Substitutions in a minibinder for a clostridial DjlA-type domain

The target was a co-chaperone DjlA N-terminal domain-containing protein from Clostridia, possibly a single domain of it. The site was a largely helical surface, faced by the two helices of an 84-residue minibinder. All structures and binding effects described here were computed, not measured.

Target sequence: MLQDDYILRQIREMVRAVMKMLFQVSTVELTPDVIEDTDARQILTNLTDLADNGKIDEAENQLYEMTCDGDRQNLEIGLLFYYHLNGKDDEFLEASNFSREEIMMGIQDLAERYNLSGIAEAFRTEIL

Starting binder: MSEAERRRARAIEFLESFLQVFRLMKGWLEYFERLRRRRERGGDDDDDARAERLDRRLQELRQSLPTIEQAAARAQFLLHRLRQ

Predicted complex (target, then binder):
Amino acid sequence: MLQDDYILRQIREMVRAVMKMLFQVSTVELTPDVIEDTDARQILTNLTDLADNGKIDEAENQLYEMTCDGDRQNLEIGLLFYYHLNGKDDEFLEASNFSREEIMMGIQDLAERYNLSGIAEAFRTEIL
Amino acid sequence: MSEAERRRARAIEFLESFLQVFRLMKGWLEYFERLRRRRERGGDDDDDARAERLDRRLQELRQSLPTIEQAAARAQFLLHRLRQ
Repeated sequence: MLQDDYILRQIREMVRAVMKMLFQVSTVELTPDVIEDTDARQILTNLTDLADNGKIDEAENQLYEMTCDGDRQNLEIGLLFYYHLNGKDDEFLEASNFSREEIMMGIQDLAERYNLSGIAEAFRTEIL
Repeated sequence: MSEAERRRARAIEFLESFLQVFRLMKGWLEYFERLRRRRERGGDDDDDARAERLDRRLQELRQSLPTIEQAAARAQFLLHRLRQ
């Protein structure tokens, strides 16, 4: 559907813009290789493996628990996780009891937990 | 490339990315507003927790929008100056 394609692009471009802004990642495609730390990359792979097996809620719960501490690396993992979910078609998400709206809300939940009003502080730092 | 030139390039990239986030945020707000209106017309048999989460996310976007608009206006002004 044309509406579905619009939302797919909105999610993809939001993650790309935030990754570029906060992590200086400018690659065309956001793959796990974006994460240089091998342990962090493995964590992302474990989460996406769960999601690929239809266990999206379990993966999201694990992500939520690990993002409670405000670690910037975990924000990067979370953004890439939702980017991966956005690559699934609507049939897969629905069969997994999930939705594109929940991808959007999950990204917003990450933004809230990491207090991305620090975007203003990152903005000031980049000017200096 | 000099240090000053590297700082300028990073600032431009950051400001461009911030403005893109702002444009996308407005699109997300419009989408959540449409979704809420459809849910209201579709009746009251939906999960109250899902409806409350949508309302909370929408309220948070609306509340932060004026601050982000001010930052976007400043970002556009600085970007214009850096490109001259």

Each mutant was built on, and compared with, the best design so far, called the working design.

The first substitution, E13R, lowered predicted binding. In binder helix 1, Glu13 had touched target Lys20 and hydrogen-bonded to Ser26, whereas arginine made no lasting contact. A positive charge probably suited the lysine's neighborhood poorly.

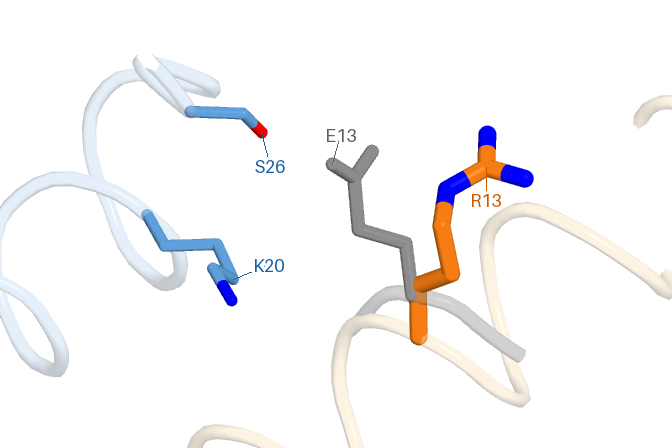
E13R near target Lys20 and Ser26, with the old side chain gray, the new one orange and target residues blue. Only one of the repeated predictions is pictured each time, with dashes for its possible hydrogen bonds; only those that persist from model to model count as bonds in the text.

M25F, also in helix 1, probably bound far more loosely. Phenylalanine pressed against target Met14, which methionine had only grazed, but contacts with target Gln10, Met105 and Gln108 were lost elsewhere. The rigid ring may have pushed the binder out of register.

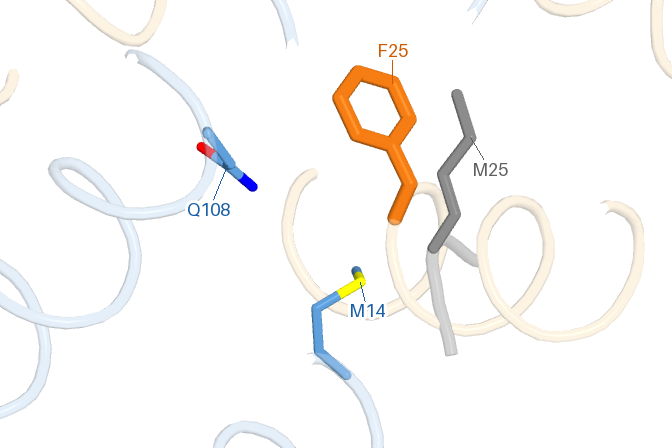
M25F with target Met14 and Gln108.

The mutant combining Q20T, W28F and E60S was a much weaker binder in the prediction. Thr20 still touched target Ala17, and Ser60 hydrogen-bonded to target Glu112. Phe28 reached target Gln108 but lost tryptophan's contacts with Ile11 and Ile107. No single substitution could be blamed.

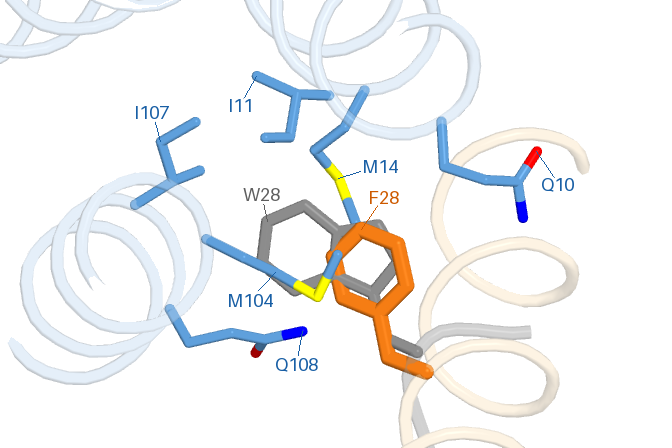
W28F among target Gln10, Ile11, Met14, Met104, Ile107 and Gln108.

With E13I and S17T, the binder was expected to bind far less tightly. The original residues had met target Lys20, Ser26 and Met21, but the mutant could not be placed reliably. Both new side chains branch near the backbone, which helices tend to disfavor.

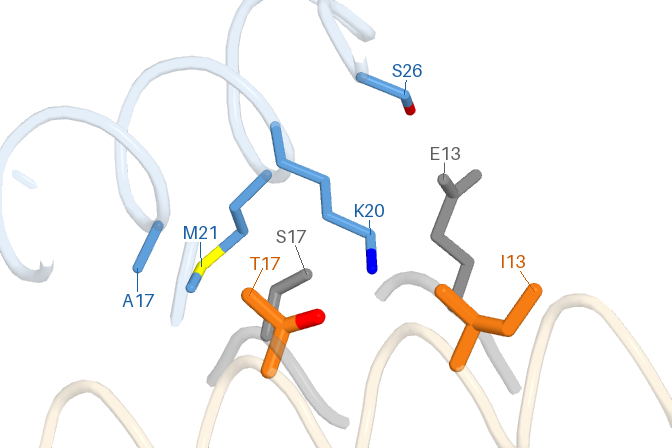
E13I and S17T near target Ala17, Lys20, Met21 and Ser26.

M1P performed on par with the working design in the calculation. Neither residue at the binder's N-terminal tip kept in touch with the target.

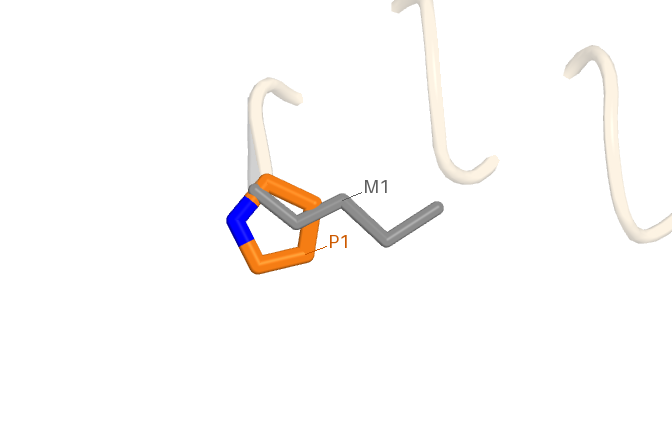
M1P, with no target residue close enough to draw.

L24Y sharply reduced predicted binding. Tyrosine met the same target residues as leucine, Gln10, Glu13 and Met14, while contacts shifted around target Glu101 and Gln108. The contacts did not explain so large a loss, though crowding was plausible.

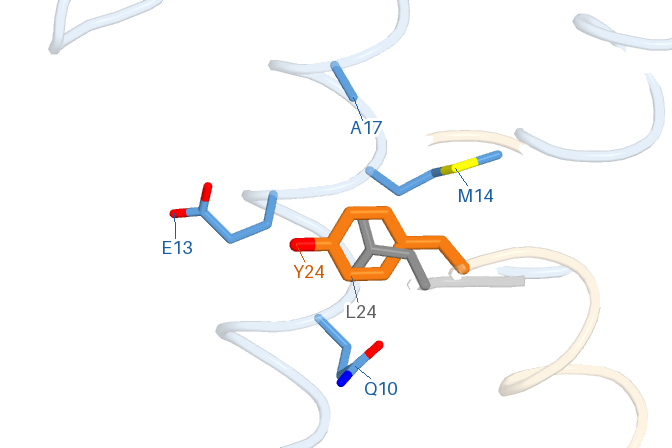
L24Y against target Gln10, Glu13, Met14 and Ala17.

Y31N was probably a far looser binder, and had no dependable modelled placement. Binder Tyr31 had lain against target Ile7 and Met104 and hydrogen-bonded to Glu101. Asparagine was perhaps too short to cover that patch.

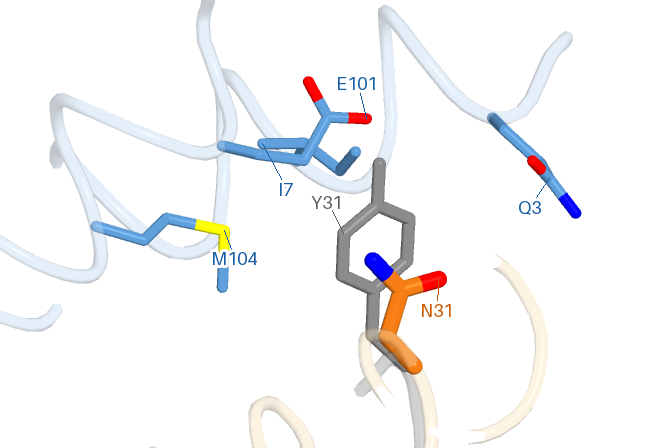
Y31N near target Gln3, Ile7, Glu101 and Met104.

S17A with R50K gave a stronger predicted binder, which became the working design. Binder Ala17 kept serine's contact with target Met21 and added Lys20. In helix 2, Lys50 formed a salt bridge with target Glu102, where arginine had made no stable contact. Either could have contributed.

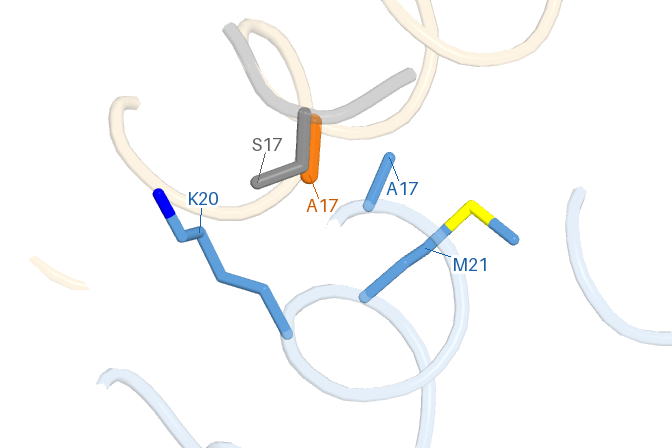
S17A beside target Ala17, Lys20 and Met21.

With R57V, the binder was expected to bind more tightly, and this substitution was carried forward. Valine stayed against target Met105 and Gln108, giving up arginine's backbone hydrogen bond to Gln108 and salt bridge to Asp109. Binder Arg56 took over that bridge, and binder Ala71 reached target Ala120. A compact nonpolar side chain apparently suited this spot, with a neighbor supplying the charge.

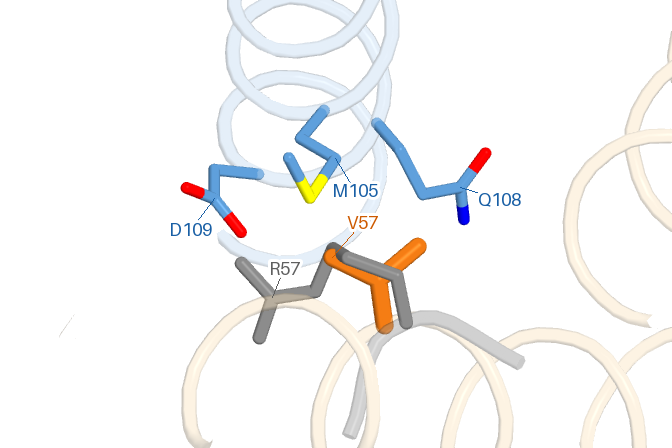
R57V with target Met105, Gln108 and Asp109.

A71Q fared far worse than the working design in the prediction, with no trustworthy bound arrangement. Binder Ala71 had rested on target Ala120, and such close contact between alanines probably left no room for glutamine.

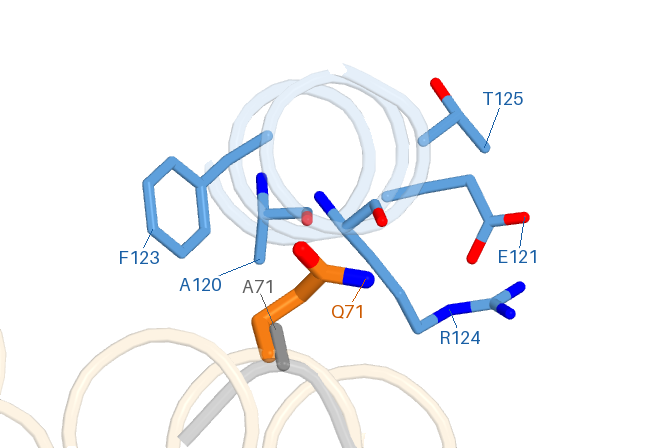
A71Q, laid onto the earlier design's pose, near target Ala120, Phe123 and Arg124.

Together, F32A and R53E greatly lowered predicted binding and left the placement uncertain. Binder Phe32 had covered target Met104 and Met105, while Arg53 had formed salt bridges with target Glu60, Glu102 and Asp109. Either stripping the ring or bringing a negative charge to this acidic patch could have been costly.

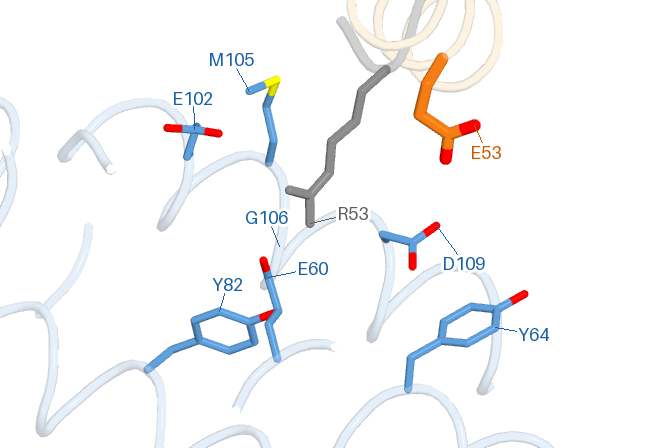
R53E near target Glu60, Glu102, Met105 and Asp109.

S64P with I68Q probably bound far more loosely, and no convincing complex emerged. Binder Ile68 had leaned on target Ser117, which Ser64 only brushed. Proline could have disrupted helix 2, but its effect was not separated from glutamine's.

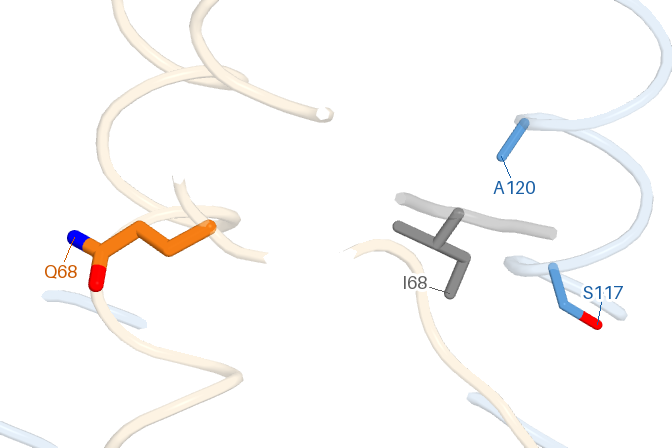
I68Q, laid onto the earlier design's pose, beside target Ser117 and Ala120.

The Q20A mutant was about equally effective in the model. Binder Gln20 had hydrogen-bonded to target Glu13 and touched target Ala17, which alanine scarcely reached. That hydrogen bond seemed dispensable.

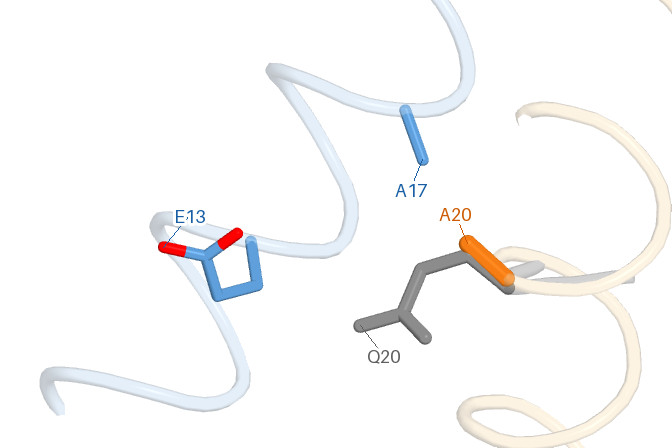
Q20A with target Glu13 and Ala17.

With A17S, V57S and E60S, the binder was expected to bind about as tightly. Ser17 lost target Lys20, and Ser57 lost Gln108. Ser60, however, replaced a glutamate lying near target Asp109 and Glu112, and hydrogen-bonded to Gln108 and Glu112. Gains and losses may have cancelled.

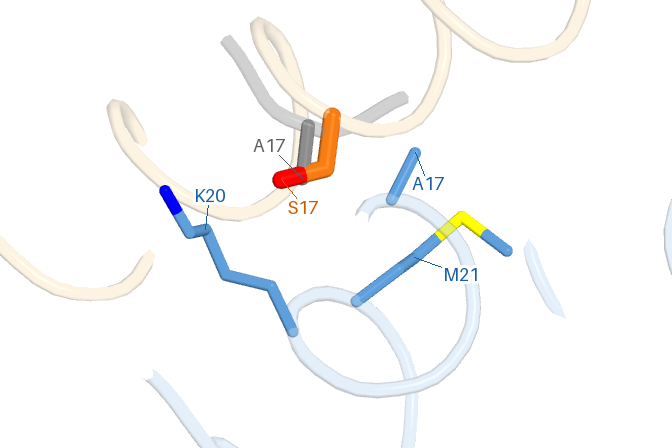
A17S beside target Ala17, Lys20 and Met21.

The Q20T, Y31Q and R74E mutant roughly matched the working design in the calculation. Thr20 touched target Glu13 without a hydrogen bond. Gln31 lost target Ile7 and Glu101 but kept Met104 and hydrogen-bonded to Gln10, while Glu74 gained a salt bridge with target Arg124. Tyrosine was thus replaceable, at least in this combination.

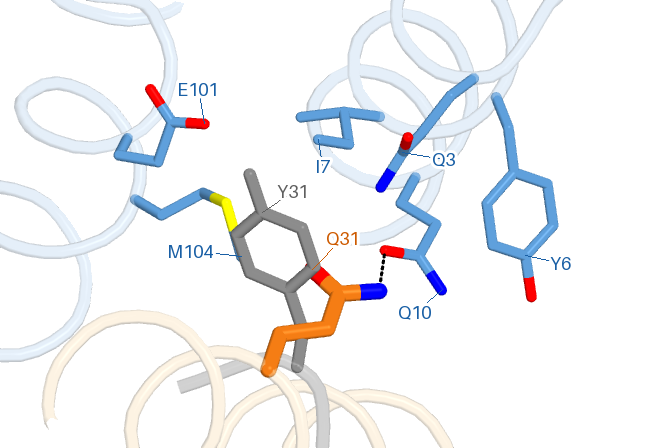
Y31Q among target Tyr6, Ile7, Gln10, Glu101 and Met104.

E60L kept predicted binding steady. Leucine retained the contact with target Glu112 and removed a negative charge near that residue and Asp109, suggesting that the repulsion had cost little.

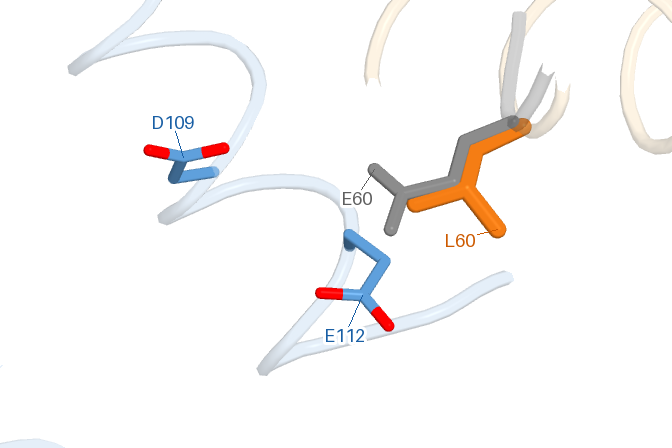
E60L with target Asp109 and Glu112.

E13M, L24N and I68V together probably bound far more loosely, and the binder's position became unreliable. Binder Glu13 had been skimming target Ser26, Leu24 had lain on target Glu13 and Met14, and Ile68 on Ser117. Losing leucine's nonpolar surface was one plausible cause, but was not isolated.

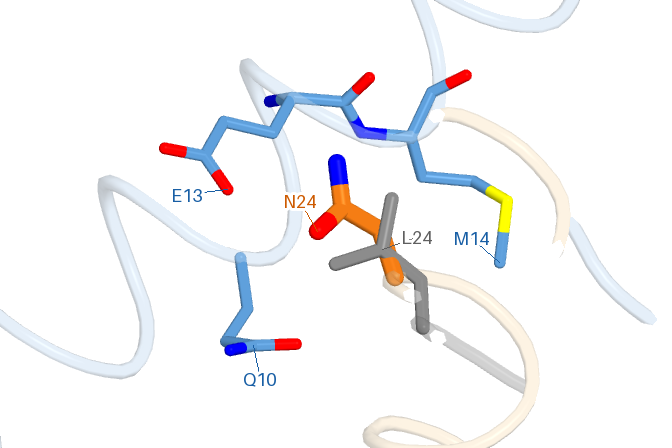
L24N, laid onto the earlier design's pose, near target Gln10, Glu13 and Met14.

The mutant with F18E, W28F and Y31I was a stronger predicted binder and became the working design. Glu18 kept target Met21, lost Ala120 and formed a salt bridge with Arg124, while binder Phe14 spread onto Ala120, Arg124 and Ile127. Phe28 now retained all of tryptophan's partners, so its earlier loss of contacts seemed to depend on context. Ile31 exchanged target Glu101 for Tyr6, keeping Ile7 and Met104. The gain belonged to the combination.

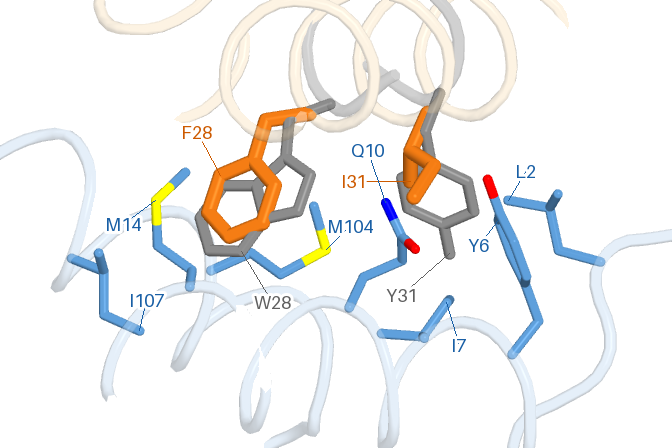
W28F and Y31I among target Tyr6, Ile7, Gln10, Met14, Met104 and Ile107.

This design was the best overall, and was predicted to bind far better than the start. It carried S17A, F18E, W28F, Y31I, R50K and R57V.

Final binder: MSEAERRRARAIEFLEAELQVFRLMKGFLEIFERLRRRRERGGDDDDDAKAERLDRVLQELRQSLPTIEQAAARAQFLLHRLRQ

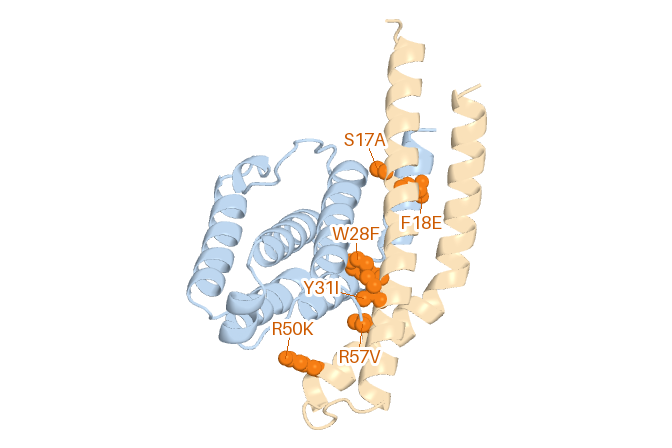
The final complex, with the target pale blue, the binder pale orange and side chains that differ from the start as orange spheres.

For this target, the predictions favored a nonpolar core on binder helix 1. Phe14 covered target Met21, Phe123 and Ile127, with a small residue at 17 beside it. Leu24 and Met25 met target Met14, an aromatic ring at 28 lay against Ile11, Met14, Met104 and Ile107, and Ile31 and Phe32 covered Met104. On helix 2, they favored compact valine at 57 against target Met105 and alanine at 71.

Around this core, the favored design paired opposite charges: binder Lys50, Arg53 and Arg56 faced the acidic patch of target Glu60, Glu102 and Asp109, and binder Glu18 faced target Arg124. Binder positions 1, 20 and 60 tolerated change.

The predictions disfavored aromatic rings at binder positions 24 and 25, arginine at 13, asparagine at 31 and glutamine at 71. Glutamate at 53, alanine at 32 and proline at 64 also looked risky, though each was tested only alongside another substitution.